Fitting a Helical Minibinder to MntR

A protein surface that mixes oily and charged side chains asks two things of a binder at once. The binder has to shield the hydrocarbon from water, and it has to leave nearby polar groups either wet or paired with a suitable partner. Our site on MntR, a bacterial transcriptional regulator, poses this problem with helices and loops in which methionines, phenylalanines and valines lie among acidic and basic residues.

The target sequence is: MFTSAKLMKNTKEKEHYIKLIFKHREKNQRVTVSSLSENLGVSKSSVTNMLKKLVHMGLVDTAPYQPIALTDKGVVVAQEIVAKHRLIELFLVEVMGFTNEQVHPIAEEIEHIDSPEFFRRVREMLKQDQLDPHGSTIPEIKF

The starting binder, a 63-residue miniprotein, is: MKISKEEFRYYRKANRSLLFAYLNGDIPNDERVLEAILMFAFEVYPAYRANQAAEAAEDEEDQ

In silico complex, binder last:
């Protein structure tokens, strides 16, 4: 009965790292254990342990004296998280009636839910109006 | 099914509260919460939009 909340928390943490690395990549900013530790508010040992998990999953590459980077698979995962964020923001404004000021932090929580069926059904419902609250078209995504 | 503007706002507010309870960890069964949100999105919301579209079409015919 409490497994879903725990599972969401574990998925959220891994995806939070992936998303942060992706955002730095887009801005040509170097990603290090120190920068992740600072941005995430966690110890460097916690960062190192999570990076080992992400490397094992094939999502991140690390090497001595090199920036931490996403693999090709890691980039696809990051793009899916960003697309889910945009989709959920549109759903929250259009269907649930939240304001633009409210939606971003709520979408940050929902985008990590491990339920492909939920996101597929949300996209299905929104096909008529594919603009997000910021005036962008929702990217084509596959779940 | 006809849903008034007031009824729609009531159901929407209730589902917004349910979503917040889910995200805050106040409700342990999240699959049922997500299904409730989807039922609102697929049943209540489209019914309301259909009522609004029908009202707009009637106004055009009267002109």
């Amino acid at each position: 009965m409490f497994t879903s909340a725990k599972l969401m928390k574990n998925t959220k943490e891994k995806e939070h790292y992936i998303k942060l690395i992706f955002k730095h990549r887009e801005k040509n900013q170097r990603v290090t254990v120190s920068s992740l530790s600072e941005n995430l508010g966690v110890s460097k040992s916690s960062v190192t342990n999570m990076l080992k998990k992400l490397v094992h999953m094939g999502l991140v590459d690390t090497a001595p004296y090199q920036p931490i980077a996403l693999t090709d698979k890691g980039v696809v995962v990051a793009q899916e998280i960003v697309a889910k964020h945009r989709l959920i923001e549109l759903f929250l404004v259009e269907v649930m009636g939240f304001t633009n000021e409210q939606v971003h932090p709520i979408a940050e929580e929902i985008e990590h839910i491990d339920s492909p069926e939920f996101f597929r059904r949300v996209r299905e419902m929104l096909k008529q109006d594919q603009l997000d609250p910021h005036g962008s078209t929702i990217p084509e995504i596959k779940f | 099914m006809k849903i008034s503007k007031e009824e729609f706002r009531y159901y929407r507010k209730a589902n917004r509260s349910l979503l917040f309870a889910y995200l805050n960890g106040d409700i342990p069964n999240d699959e049922r919460v997500l299904e409730a949100i989807l039922m609102f999105a697929f049943e209540v919301y489209p019914a309301y939009r259909a009522n609004q579209a029908a009202e707009a079409a009637e106004d055009e015919e009267d002109q």

All the structures and outcomes here come from computer prediction, and none has been measured in an experiment.

The starting design meets the site with two helices. On the first, binder R12, R16, L19 and F20 gather around target M96 and F98. On the second, binder L34, L38, F42 and Y45 follow a strip that includes target F118, M125 and V95. A script picks the changes, and each variant is built on and compared with the working design, meaning the best one up to that point.

1. Compared with the starting design, the binder carrying E6K, R12Q, M39Q and F42L shows a predicted gain in affinity. On the first helix, R12 only rests against target M96, whereas Q12 keeps that contact, reaches target G97 and hydrogen-bonds to the backbone of target V95. Glutamine's amide can satisfy a backbone group without bringing a charge to an oily surface. On the second helix, L42 keeps the phenylalanine's contact with target M125 but lets go of R121. Binder positions 6 and 39 have no steady partner before or after, and binder R16 loses its bond to the target's G97 backbone. The new bond from Q12 may help, though no change is tested alone. All four carry forward.

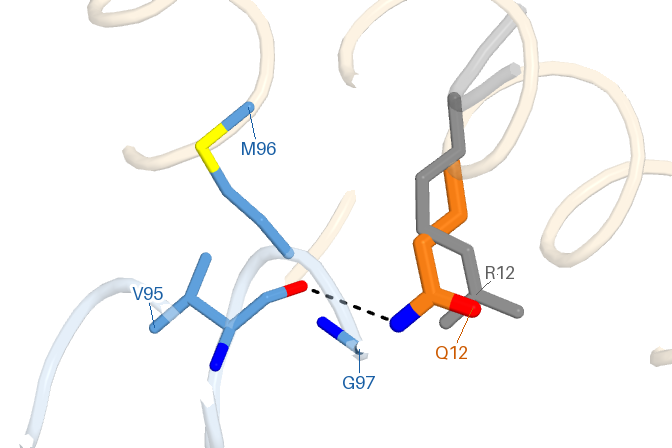
The R12Q change beside target V95, M96 and G97, with the old side chain in gray, the new one in orange and target residues in blue. Only one of the repeated predictions is pictured each time, with dashes for its possible hydrogen bonds; the text follows the consensus of the predictions, so the two can differ.

2. Next come N15A and E35L, and predicted affinity increases over the working design. On the second helix, E35 gives up a salt bridge to target R121, and L35 lies against target S115 and F118 instead. On the first, the small A15 only grazes target M96, which asparagine covered more fully. The binder also shifts: its L34 and L38 reach target I110, and L38 meets F91, while its I37 and F40 lose contacts. Covering an aromatic ring with leucine plausibly pays better than an ion pair that competes with water, but the two changes and the shift cannot be separated. Both changes stay.

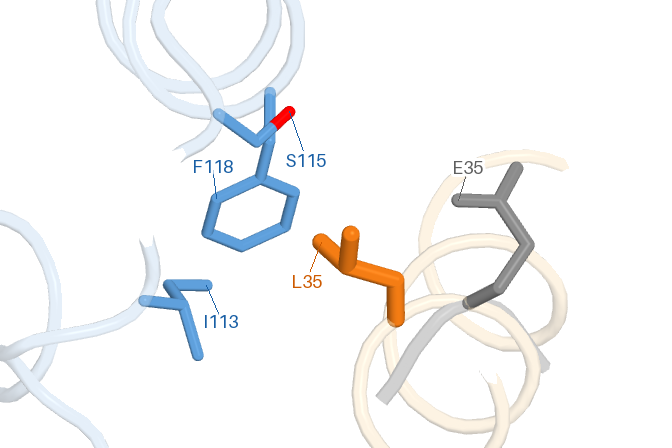
E35L near target I113, S115 and F118, with the old binder laid onto the new pose.

3. For the variant with R16V, Y22F, L35F and L38F, predicted affinity falls steeply. Binder V16 still touches target M96 and F98, but it cannot make arginine's hydrogen bond to the M96 backbone. Binder F35 keeps target F118 and loses S115, while binder F38 trades target I110 for M96. Position 22 goes from a faint contact with target M8 to nothing steady. Elsewhere, binder E43 and Y45 lose their polar links to target R121 and D129. Two rigid rings placed around target F118 may be hard to accommodate, and the lost polar contacts could add to the cost. The working design stands.

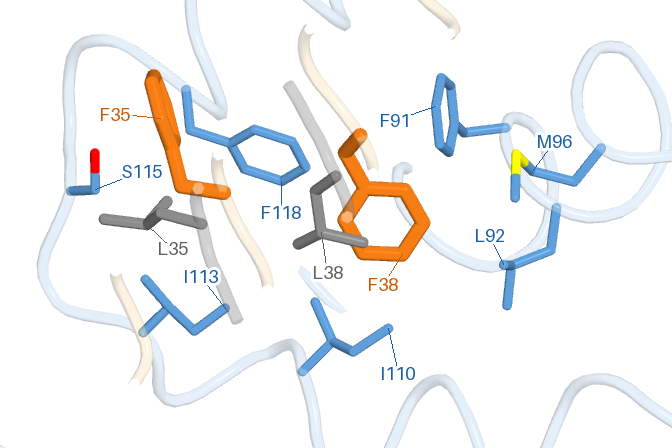
L38F and L35F among target F91, L92, M96, I110, I113, S115 and F118.

4. The variant with R16D, Q39Y, A41I and R49Q should bind far less tightly than the working design. The model cannot place it with confidence, so only the old contacts can guide us. Binder R16 donates a hydrogen bond to the target's M96 backbone, which a short, negative aspartate is ill suited to do. Binder R49 forms a salt bridge with target D129 that neutral glutamine cannot reproduce. Isoleucine adds bulk where binder A41 already meets target M96, and tyrosine enlarges a position that only brushes target F118 and R121. Any of these could contribute, and none is kept.

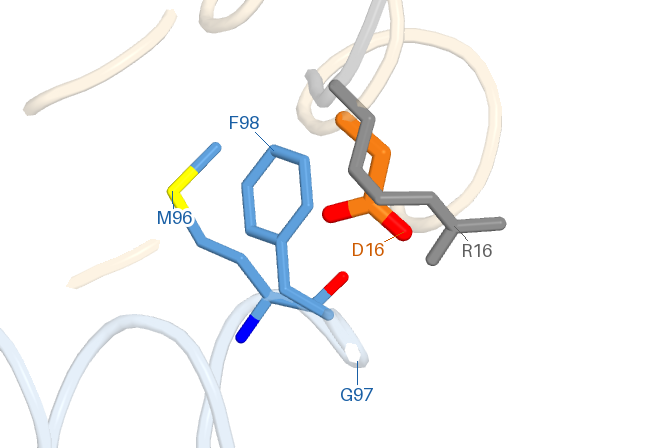
R16D beside target M96, G97 and F98, with the variant laid onto the earlier design's pose.

5. With the single change P46R, the binder shows a gain in predicted affinity over the working design. Proline at this spot on the second helix hardly reaches target M125. Arginine extends to hydrogen-bond with target Q128 and forms a salt bridge with D129. Binder R16 also regains its bond to the target's G97 backbone, and binder E31 settles against target S115 and F118, although a few other contacts slip away. The gain belongs to this change, but it has two possible sources: the new polar contacts, and the removal of a proline, which lacks the backbone NH that a regular helix needs. R46 joins the working design.

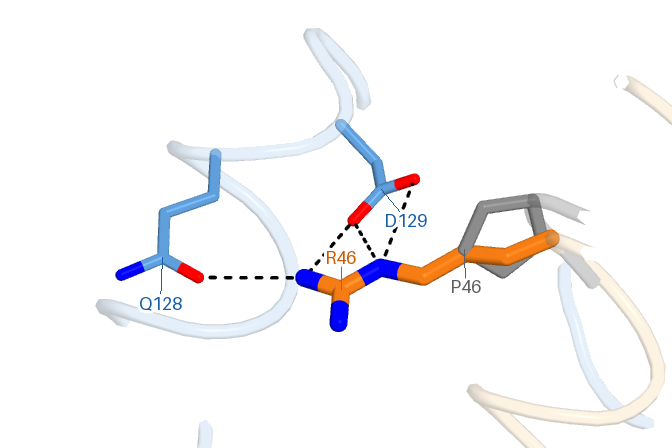
P46R beside target Q128 and D129, with the old binder laid onto the new pose.

6. This variant combines R16Q, E31M, L34Y and L38M, and its predicted affinity decreases relative to the working design. Binder Q16 preserves the backbone bonds to target M96 and G97 but lies against F98 alone. Binder M31 keeps target F118 while losing the glutamate's contacts with I113 and S115. Binder Y34 and M38 keep their old partners and add target I113 and V122, respectively, while binder L35 loses target M125. Touching more residues need not mean fitting better, and these larger or more flexible side chains may disturb the arrangement around target F118. The changes are dropped.

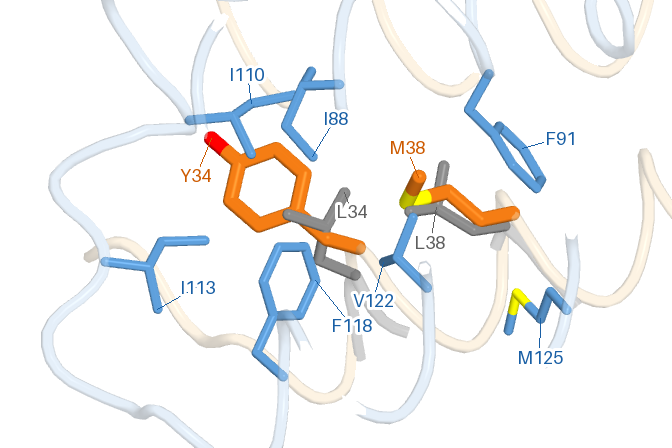
L38M and L34Y among target I88, F91, I110, I113, F118, V122 and M125.

7. For the E31A and L38V variant, affinity is predicted to fall. Both changes shorten side chains on the second helix. Binder A31 only skims target I113, S115 and F118, where glutamate made fuller contact. Binder V38 still touches target F91 and F118, though valine is smaller than leucine and less comfortable in a helix. Binder A41 picks up target F91, but binder R16 loses target G97 and binder L35 loses target M125. Looser packing is a reasonable explanation, without telling us which change matters more. The working design keeps E31 and L38.

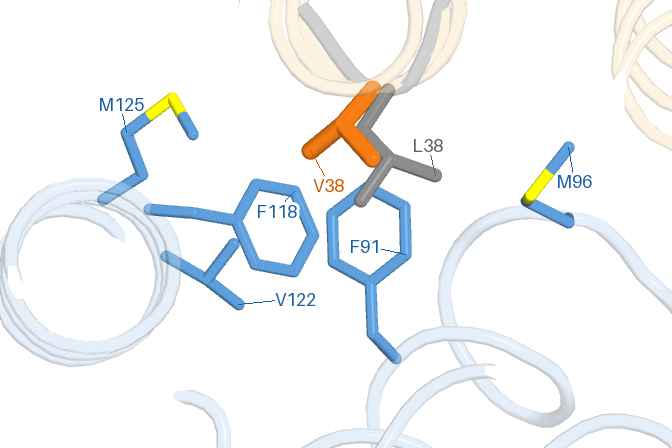
L38V near target F91, M96, F118, V122 and M125.

8. The F20G variant should bind about as well as the working design. On the first helix, phenylalanine lies against target F98 and I106, and glycine leaves no steady contact with either. Binder R16 also loses its hold on target G97. The contacts do not explain why removing a whole ring costs so little, but the result suggests that this ring is dispensable here. With no predicted gain from the change, F20 stays.

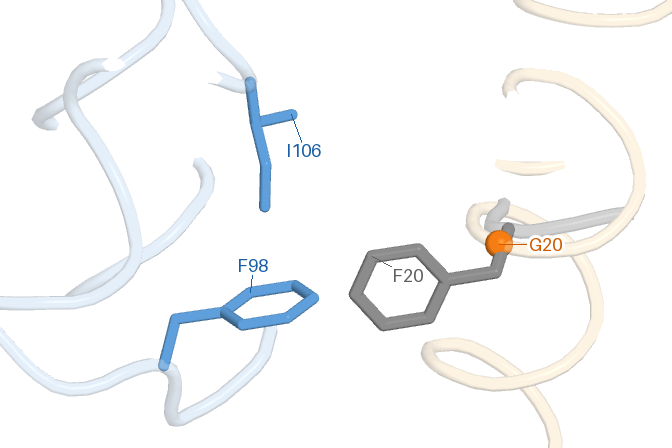
F20G beside target F98 and I106.

9. Compared with the working design, the binder carrying R16Y shows essentially no change in predicted affinity. Tyrosine still covers target M96 and F98 and hydrogen-bonds to the M96 backbone. It gives up target G97, and nearby binder Q12 loses its contacts with target V95 and M96. Position 16 therefore does not seem to need a positive charge, and a large neutral side chain with a polar tip can stand in. The working design retains R16.

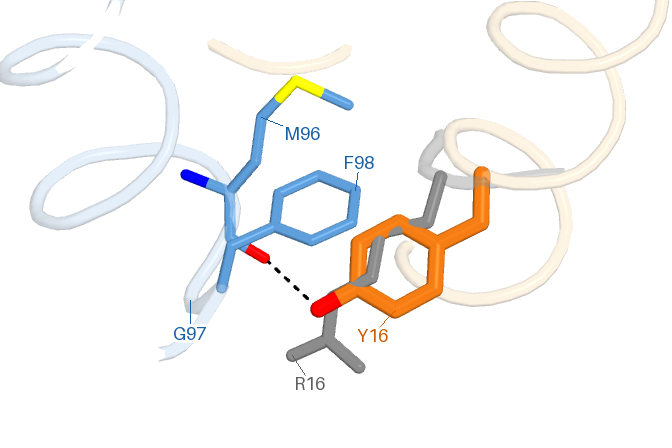
R16Y beside target M96, G97 and F98.

10. Here the changes are L42A and Y45D, and predicted affinity drops far below that of the working design. Binder L42 covers target V95 and M125, while binder Y45, a helical turn away, covers target V95 and L131. Neither replacement makes a steady contact. The binder shifts, and its R16 loses the bond to the target's M96 backbone. Alanine is probably too short to cover this oily patch, and aspartate brings a negative charge into the neighborhood of target E94 and D129. The pair appears to matter a great deal, though we cannot divide the loss between them. Neither change is kept.

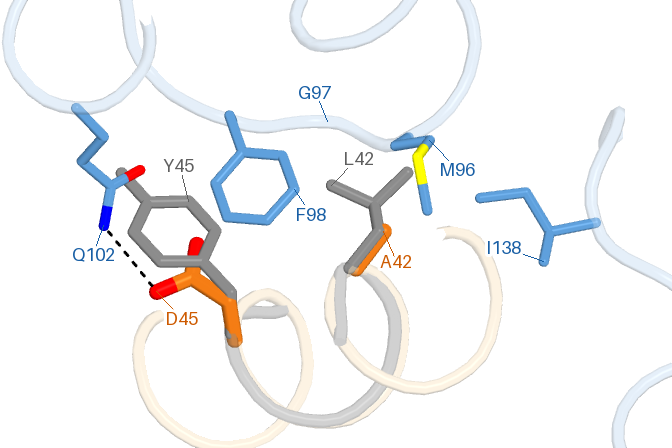
L42A and Y45D, with target M96, G97, F98, Q102 and I138 drawn and the old binder laid onto the new pose.

11. For the variant with Q12E, A15S, R16Y and L35F, predicted affinity stays roughly level. Binder E12 loses the bond to the target's V95 backbone and only grazes M96, as position 15 does before and after. Binder Y16 behaves as it does alone. Binder F35 keeps leucine's contacts with target F118, R121 and M125 and adds V122. A ring at position 35 is thus tolerated in this setting, so it is unlikely to explain the steep loss in variant 3 by itself. Gains and losses could also be cancelling here. The working design is unchanged.

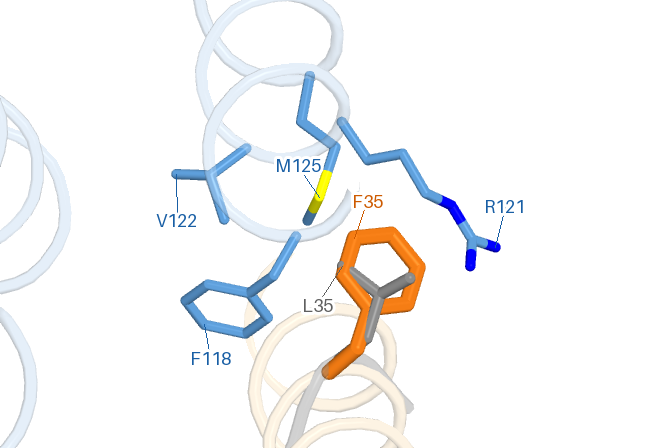
L35F among target F118, R121, V122 and M125.

12. The R46L variant is expected to bind about as tightly as the working design. Leucine abandons arginine's hydrogen bond to target Q128 and its salt bridge to D129, and rests on target M125 instead. Other contacts reshuffle, with binder E31 gaining a bond to the target's D114 backbone and binder R16 losing target G97. This result changes how we read variant 5, because the salt bridge is evidently replaceable. Both arginine and leucine suit a helix and reach the target, so that earlier gain may owe much to simply replacing proline. R46 remains.

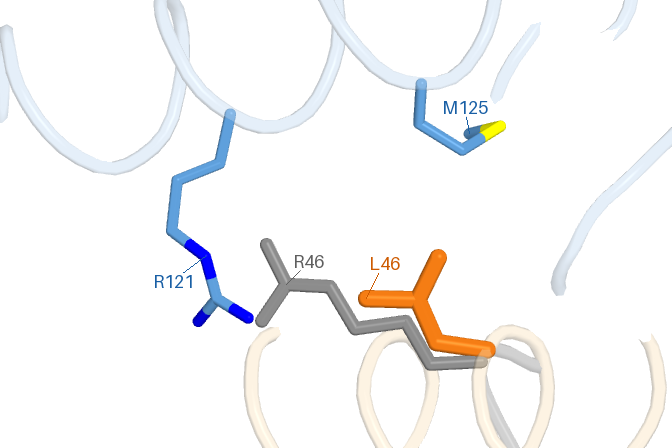
R46L near target R121 and M125, with the old binder laid onto the new pose.

13. Compared with the working design, the binder carrying Q12A, L19M, L42R and Y45P shows a large predicted loss of affinity. No reliable pose emerges, so the explanation is tentative. Alanine cannot make the bond from binder Q12 to the target's V95 backbone, while methionine is a fairly mild substitute for binder L19 against target M96 and F98. The second helix takes the harsher changes. Arginine puts a charge where leucine covers target V95 and M125, and proline removes the ring that covers target V95 and L131 while probably bending the helix. All four are discarded.

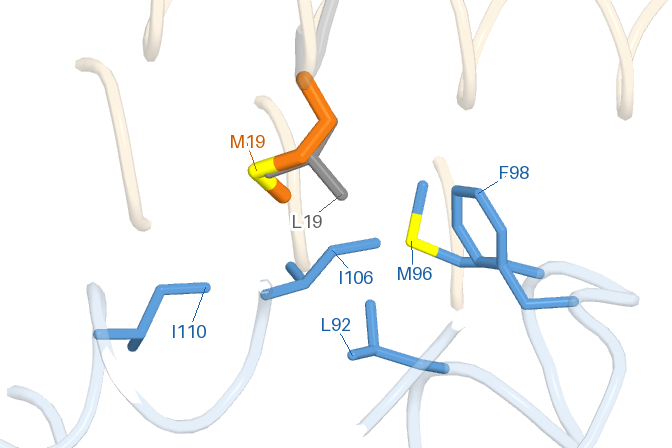
L19M among target L92, M96, F98, I106 and I110, with the variant laid onto the earlier design's pose.

14. With R16M and Y45R, predicted affinity about matches that of the working design. Binder M16 lies against target G97 and F98 without arginine's backbone bonds, and binder Q12 loses its backbone bond too, so these links look optional. Binder R45 gives up target L131 but keeps V95, hydrogen-bonds to the target's E94 backbone and forms a salt bridge with D129. Arginine's long hydrocarbon stem can plausibly cover the valine while its tip serves the acidic rim, something aspartate and proline cannot do. The two changes may also offset each other, and neither is adopted.

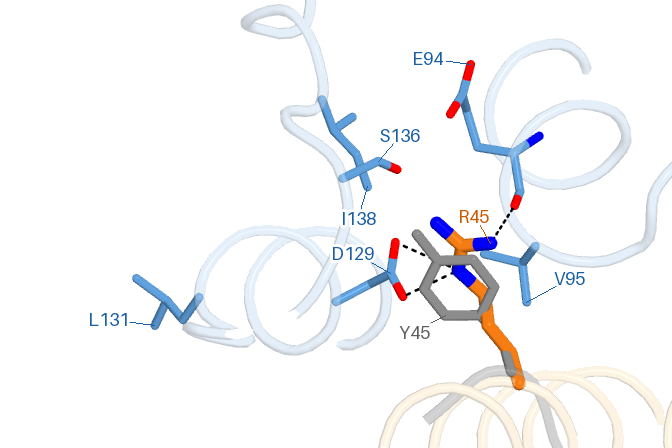
Y45R among target E94, V95, D129, L131, S136 and I138.

15. For the variant with Q12W, R16Q, Q39L and L42W, predicted affinity falls sharply. The model finds no pose it can trust, which leaves the new contacts unknown. In the working design, binder Q12 and L42 both meet target V95, binder Q39 and L42 share target M125, and binder R16 lies along target M96 to F98. Two bulky tryptophans around the same valine could keep the helices from seating. Glutamine at position 16 is compatible with a defined pose in variant 6, which makes it a less likely sole cause. The working design stays as it is.

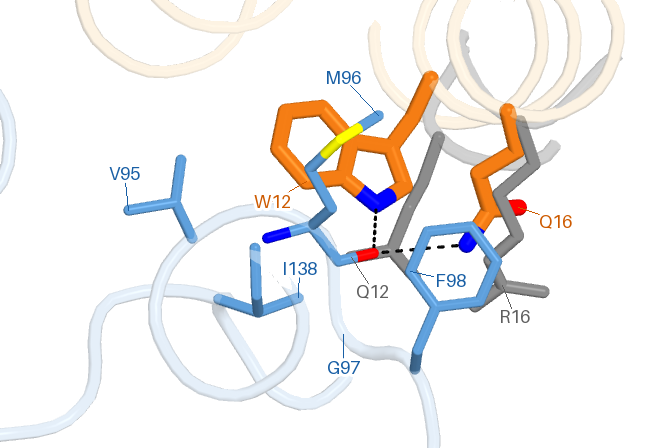
Q12W and R16Q near target V95, M96, G97, F98 and I138, with the variant laid onto the earlier design's pose.

16. The variant with Q12M, L23A, L42Q and Y45W should bind less tightly than the working design. Binder M12 keeps target M96 but loses the V95 backbone bond, and binder A23 no longer reaches target I106. Binder Q42 stays against target M125 and hydrogen-bonds to its backbone and to D129, but it leaves V95. Binder W45 keeps tyrosine's partners and adds target D129. Elsewhere, binder R16 loses its bond to target G97 and binder L35 loses target M125. The new hydrogen bonds apparently fail to repay the lost nonpolar contacts, although the cost cannot be assigned to one change. None carries forward.

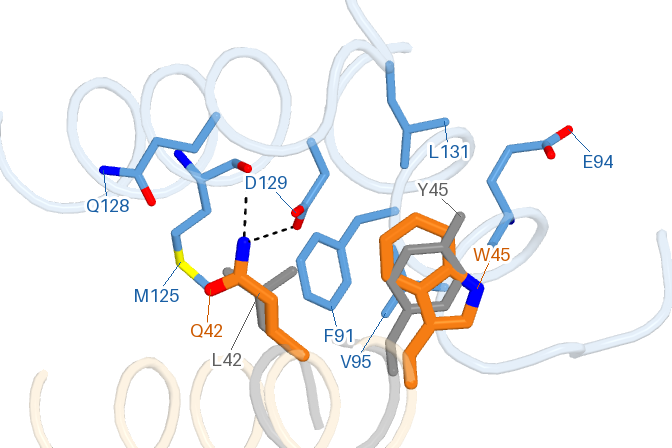
Y45W and L42Q among target F91, E94, V95, M125, Q128, D129 and L131.

The best design overall is variant 5, which carries E6K, R12Q, N15A, E35L, M39Q, F42L and P46R. It is predicted to bind far more tightly than the starting design, and its interface is modelled with confidence.

Its sequence is: MKISKKEFRYYQKAARSLLFAYLNGDIPNDERVLLAILQFALEVYRAYRANQAAEAAEDEEDQ

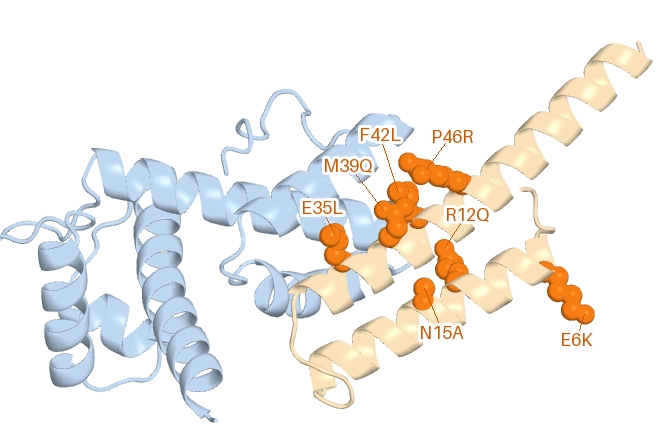
The final complex, with the target in pale blue, the binder in pale orange and the side chains that differ from the start as orange spheres.

What the predictions favor against MntR is a well-fitted nonpolar face on the binder's second helix. Leucines at binder positions 34, 35, 38 and 42 cover target F91, V95, I110, F118 and M125, with E31 against the target's I113 and S115 loop. Position 35 can take phenylalanine, but every variant that replaces L38 or L42 fares worse, always in company with other changes. Binder position 45 appears to need a side chain long enough to cover target V95, such as tyrosine or arginine. At position 46, the helix-friendly arginine and leucine serve about equally well.

The first helix looks more forgiving. The favored design covers target M96 and F98 with binder Q12, R16 and L19, and long side chains such as tyrosine or methionine can fill position 16. Individual backbone bonds and the ring at binder position 20 seem dispensable. The predictions argue against proline at binder positions 45 and 46, aspartate at 16 or 45, small or polar residues at 42, and several bulky rings crowded into the interface at once.